# Side-chain recognition between a minibinder and lumazine synthase

The target is 6,7-dimethyl-8-ribityllumazine synthase from Pyrobaculum aerophilum: MVRLAIVVAEFNYDITQLMLQKAVEHAKFLGAEITYIVKTPGVYDIPMILKELVAKEEVDAVATLGAVIQGATKHDELVATQAARKILDIAVESGKPITLGIIGHGANRIQALERVEEYARRAVEAAVKMARRKKALREAKYNGSTVYID

The starting design is a 93-residue minibinder: SPADNGDEWDIAIIVVKSRYDPSAPTEVFLFIYRDNELQVFLEMRPEELIPIAEAALRELGFSDDDIRTVLDLGREHLADQSGHYRVLEVRIN

Folding the sequences together gives this model.
Amino acid sequence: MVRLAIVVAEFNYDITQLMLQKAVEHAKFLGAEITYIVKTPGVYDIPMILKELVAKEEVDAVATLGAVIQGATKHDELVATQAARKILDIAVESGKPITLGIIGHGANRIQALERVEEYARRAVEAAVKMARRKKALREAKYNGSTVYID
Amino acid sequence: SPADNGDEWDIAIIVVKSRYDPSAPTEVFLFIYRDNELQVFLEMRPEELIPIAEAALRELGFSDDDIRTVLDLGREHLADQSGHYRVLEVRIN
Repeated sequence: MVRLAIVVAEFNYDITQLMLQKAVEHAKFLGAEITYIVKTPGVYDIPMILKELVAKEEVDAVATLGAVIQGATKHDELVATQAARKILDIAVESGKPITLGIIGHGANRIQALERVEEYARRAVEAAVKMARRKKALREAKYNGSTVYID
Repeated sequence: SPADNGDEWDIAIIVVKSRYDPSAPTEVFLFIYRDNELQVFLEMRPEELIPIAEAALRELGFSDDDIRTVLDLGREHLADQSGHYRVLEVRIN
């Protein structure tokens, strides 16, 4: 079954701890096994932890959770964008799905609280689905007709 | 009232229920922000919300009228049985 790791940023933990609760609940509902939950100080610290997690045999996919609220500053946006780009690079390089449940883009704290459940559930669902679909695609054989991977 | 000095206050009361297990206990979270900066962060049972929110707002110096407004909305929010993750926002400025 899919073995999922979760990485959660401690920055804005009032928000991200709720994201973690909803992520864990949804992972269990999907029948995934959660092997690691790693807390990082901030969203910027996630890529380094991902490098370690994707090397582990007992990790098939990773969901990342975070909140970058201070949307009035370009610095916060630039840092979140760079973290997201690096996260995507690590996923492709490792061949293991890593999904982004990172609230940002100018949300104030109330707006972020409103987005908690959707962002957390979507990140976990995508990580689990991608792990399943990647395996199915690897095992699929083309015989002249369109193959659908769902 | 703390709002009288130009600060923007946001109070969030969040009711969290399991989407999958209706027998799981309901959790309630109280957040109070001043100019988008966290001042109060408390987790509690639903029956504890009104006395804890009242105490927190009085400690912060809110007027009786503002407190009454927040508590009335909080009672209504608790009474709403819909959904699994519900956010009540009250802005005081």

The site is largely helical. Target L18, I110 and L113 offer nonpolar surface among charged residues such as D14, R109 and E114, and the binder lays its strands across this region. A binder loop, residues 17 to 20, meets a second patch formed by target K22, E25, H26 and F29.

All structures and outcomes here are computed rather than measured, and real binding may differ. Each variant is made from, and compared with, the baseline, meaning the best design so far.

## E27Q

E27Q, in the binder's second strand, gives a large predicted gain and becomes the baseline. Glutamate and glutamine both only graze target Q21, so the contacts do not explain the result. Removing a negative charge may help against a site bearing acidic residues such as E25.

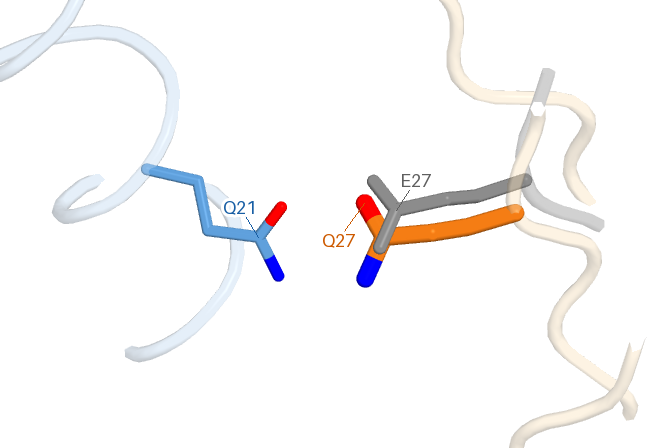
E27Q beside target Q21, with the old side chain gray, the new one orange and the target's residues blue. Dashes in these pictures mark polar contacts in a single prediction; the text follows the consensus of the predictions, so the two can differ.

## Y20A

Y20A is predicted to be damaging and is not kept. The loop tyrosine rests against target E25 and F29 and hydrogen-bonds to H26, whereas alanine only brushes target E25 and K28. A methyl group is probably too small to cover this patch.

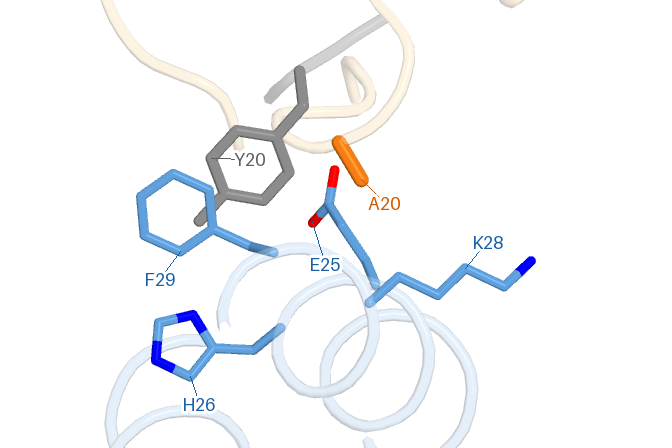
Y20A with target E25, H26, K28 and F29.

## S18N

With S18N, the modelled interaction gets stronger, and the mutation is carried forward. This loop position exchanges a hydrogen bond to target E25 for packing against the same residue. The larger amide may fit that surface better than serine's short side chain.

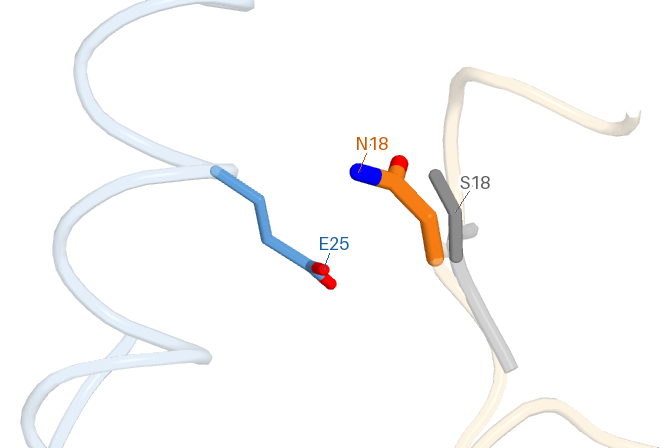
S18N next to target E25.

## F31W+Y33M

F31W+Y33M brings a large predicted loss and is discarded. In the baseline's second strand, F31 lies against target D14, L18 and L113, while binder Y33 hydrogen-bonds to target D14 and leans on R109. The variant cannot be placed reliably on the target. The indole's bulk, the missing tyrosine hydroxyl or both could be responsible.

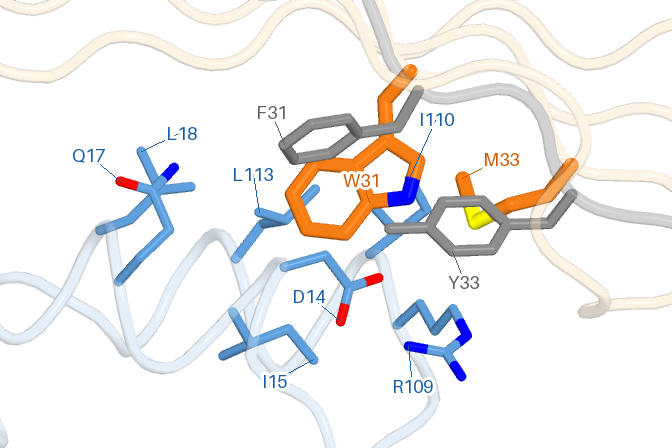
F31W+Y33M amid target D14, L18, R109 and L113.

## D10G+F31N

D10G+F31N is predicted to be tolerated, leaving the baseline unchanged. Position 10, in the first strand, makes no lasting target contact in either form. Asparagine at 31 gives up the ring's packing and retains only a light touch on target D14 and L113. New contacts may compensate: binder F29 reaches target Q17, binder Y33 meets target I110, and binder N36 hydrogen-bonds to the backbone of target Q70.

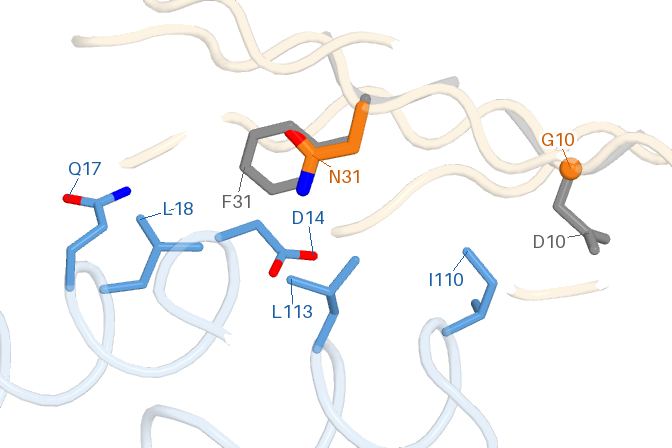
D10G+F31N with target D14, L18, I110 and L113.

## K17Y+Q27Y

The K17Y+Q27Y variant is predicted to bind much more weakly and is set aside. Binder K17 normally hydrogen-bonds through its backbone to target K22, and binder Q27 skims target Q21. With both tyrosines, the binding arrangement becomes uncertain. The rings may crowd the loop and strand, although neither mutation can be blamed alone.

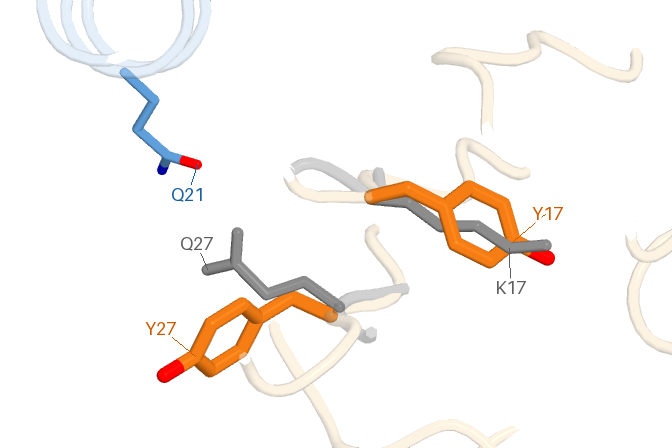
K17Y+Q27Y shown with target Q21.

## A12E

A12E, in the first strand, is predicted to be severely damaging, so alanine stays. Its methyl group sits just within reach of target I110 and L113, and the glutamate variant has no dependable modelled placement. A longer, charged side chain probably lacks both room and hydration beside these nonpolar residues.

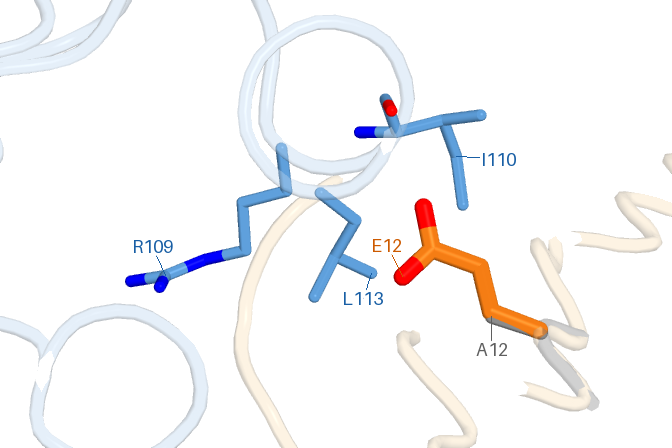
A12E laid onto the earlier design's pose, with target R109, I110 and L113.

## F31Y+F41H

The modelled interaction gets far weaker with F31Y+F41H, and neither mutation is kept. Binder F31 covers target D14, L18 and L113, while F41, in the binder's third strand, meets target D14 and Q17. The variant's contacts cannot be assigned with confidence. Both replacements preserve a ring but add polar atoms, which may be costly to bury without suitable partners.

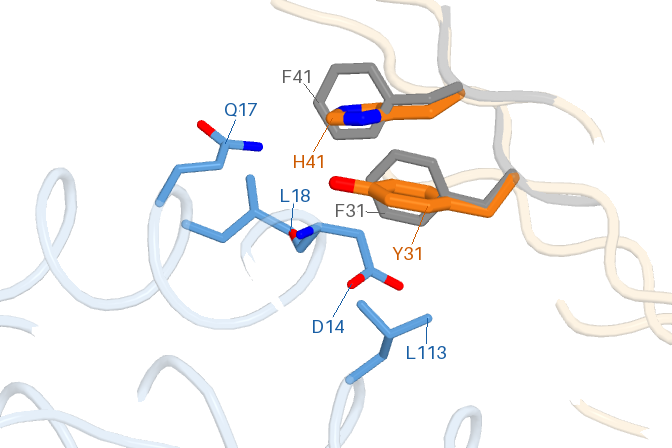
F31Y+F41H overlaid on the earlier design's pose, with target D14, Q17, L18 and L113.

## I14V+L73R

I14V+L73R is predicted to be advantageous, and both mutations enter the baseline. Valine preserves the first strand's contact with target L113 using a smaller side chain. Position 73, in the binder's second helix, has no persistent target contact before or after.

Elsewhere, binder F29 gains target Q17, binder Y33 gains target I110, and binder N36 hydrogen-bonds to the backbone of target R109, while binder Y20 loses packing against target H26. The strands may settle more closely, but the contributions of the two mutations cannot be separated.

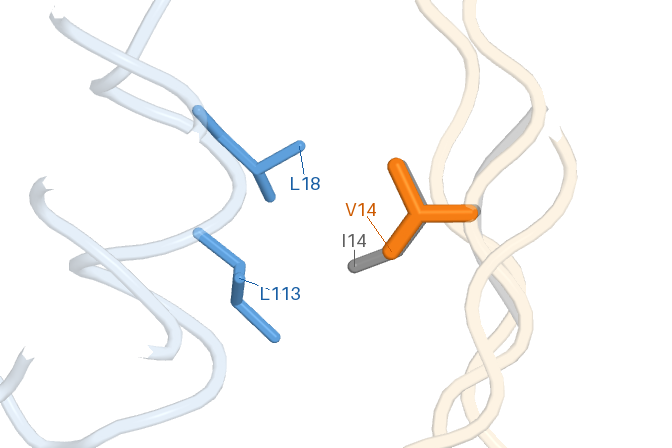
I14V near target L18 and L113.

## N18T+R19H

N18T+R19H produces a predicted loss and is dropped. Threonine hardly reaches target E25, against which asparagine rests. Histidine keeps the backbone hydrogen bond to target E25 and lies against E25 and F29, but lacks arginine's salt bridge to target E117.

Neighbouring binder Y20 gains target K28 while losing target F29 and its hydrogen bond to H26, and binder V14 loses target L113. This wider rearrangement may account for the outcome.

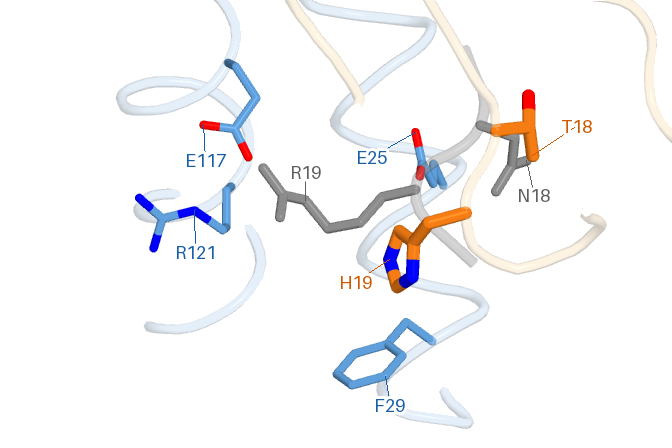
N18T+R19H with target E25, F29, E117 and R121.

## F29Y

F29Y, in the binder's second strand, leaves predicted binding about the same and is not adopted. The ring stays on target L18, trading contact with target Q17 for a hydrogen bond to Q21, while binder F41 loses target Y13. The new polar interaction may simply offset the lost packing.

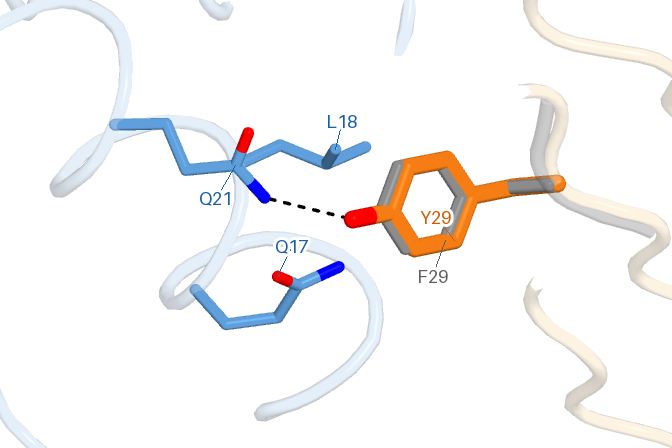
Binder F29Y beside target Q17, L18 and Q21.

## R19A

R19A is predicted to be tolerated, though the baseline retains arginine. Alanine preserves the loop's backbone hydrogen bond to target E25. It removes both the salt bridge to target E117 and a close approach to the positive target R121, so attraction and repulsion may roughly cancel here.

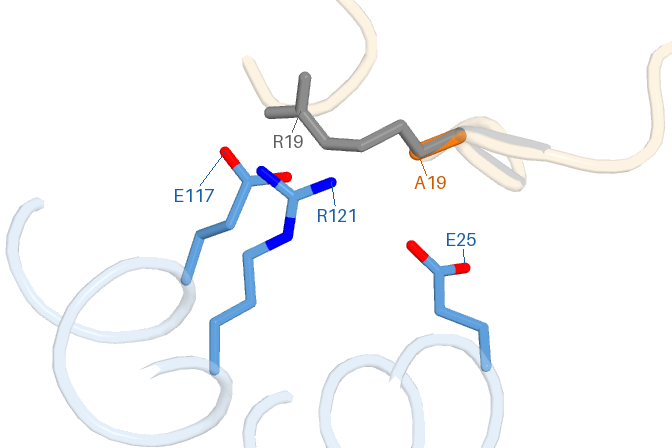
R19A with target E25, E117 and R121.

## D10E

The modelled interaction is essentially unchanged by D10E, and aspartate stays. In this baseline it rests against target I110, which glutamate only grazes. The charge is conserved, and this first-strand contact appears to contribute little.

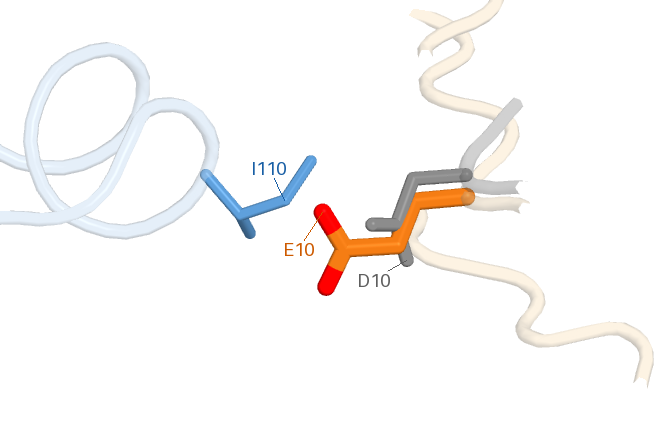
D10E near target I110.

## Y33W

The Y33W variant is predicted to bind more weakly and is not retained. Tryptophan still covers target R109, I110 and L113 but lacks the hydrogen bond to target D14. Binder D10 and F29 also lose target I110 and Q17, respectively, and binder N36 loses its bond to the backbone of target R109. Tyrosine seems to suit this mixed surface by combining a moderately sized ring with a well-placed hydroxyl.

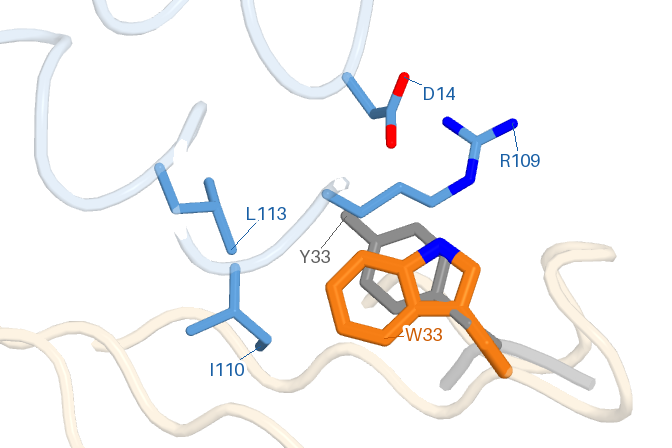
Y33W among target D14, R109, I110 and L113.

## V14W+N36K

A large predicted loss follows V14W+N36K, so the baseline stands. Binder V14 contacts target L113, while binder N36 ties its loop to target Q70 and R109 through hydrogen bonds. No reliable arrangement emerges for the variant. Tryptophan may overfill the space, and lysine could disrupt those bonds while bringing positive charge toward target R109.

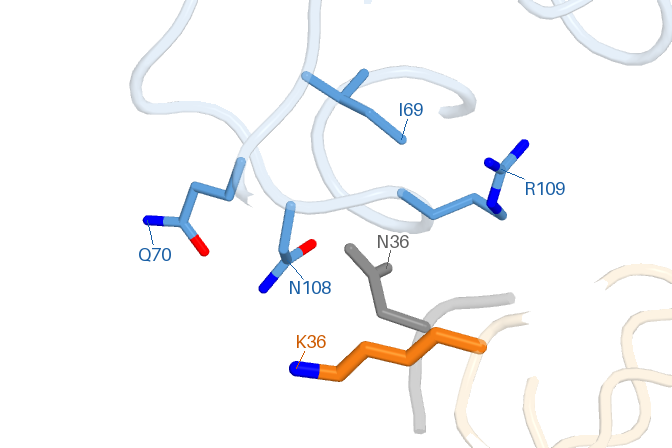
N36K with target I69, Q70, N108 and R109.

## Y20V+E89A

The Y20V+E89A variant is predicted to bind more tightly and becomes the baseline. Valine keeps the packing against target E25 and F29 that alanine at position 20 lacks. Tyrosine's hydrogen bond disappears, but binder R19 now bonds to target H26 and forms a salt bridge with target E25.

In the fourth strand, A89 maintains contact with target I110 and removes a negative charge that starts out near target E114. Binder N36 loses its packing against target R109. Either mutation, or both, could supply the gain.

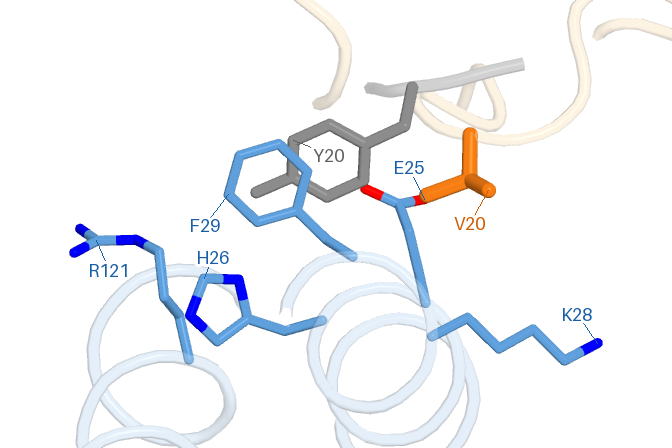
Y20V with target E25, H26, K28, F29 and R121.

## F41A

F41A is predicted to be neutral and is not carried forward. Alanine abandons the third-strand ring's contacts with target Y13, D14 and Q17. Binder F29 also loses target Q17, while binder N36 regains its packing against target R109. The ring apparently adds little overall, despite the surface it covers.

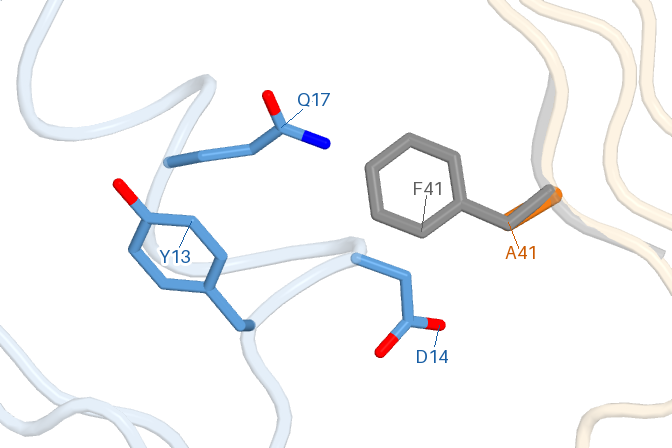
F41A beside target Y13, D14 and Q17.

## The final design

The best design carries I14V+S18N+Y20V+E27Q+L73R+E89A and is predicted to bind far more tightly than the start, with a confidently modelled interface.

Its sequence is: SPADNGDEWDIAIVVVKNRVDPSAPTQVFLFIYRDNELQVFLEMRPEELIPIAEAALRELGFSDDDIRTVLDRGREHLADQSGHYRVLAVRIN

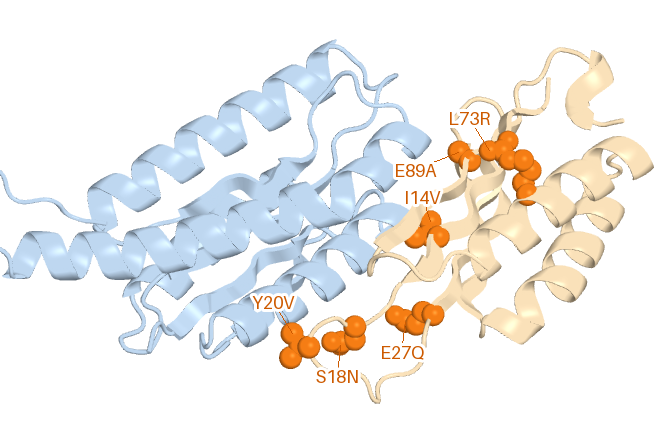
The final complex, with the target pale blue, the binder pale orange and side chains that differ from the start as orange spheres.

## What the target wants

The predictions favor compact nonpolar side chains and moderately sized rings over target L18, I110 and L113. Binder V14, F29, F31 and Y33 supply this surface, supported by Y85 and V87. Position 33 prefers tyrosine, which bonds to target D14, over tryptophan, and position 12 strongly prefers alanine to glutamate. Binder N36 adds hydrogen bonds to the backbone of target Q70 and R109. Some rings are dispensable: F41A is tolerated, as is F31N alongside D10G.

At target E25, H26 and F29, the favored binder loop has asparagine at 18, a backbone hydrogen bond from 19 and a side chain larger than alanine at 20. Valine suffices there when accompanied by E89A.

Neutral glutamine in place of glutamate at binder position 27 gives the clearest predicted gain. The predictions argue against glutamate at 12 or 27 and against the pairs F31W+Y33M, F31Y+F41H, K17Y+Q27Y, V14W+N36K and, less strongly, N18T+R19H. Extra bulk or polarity among the strand contacts deserves particular caution.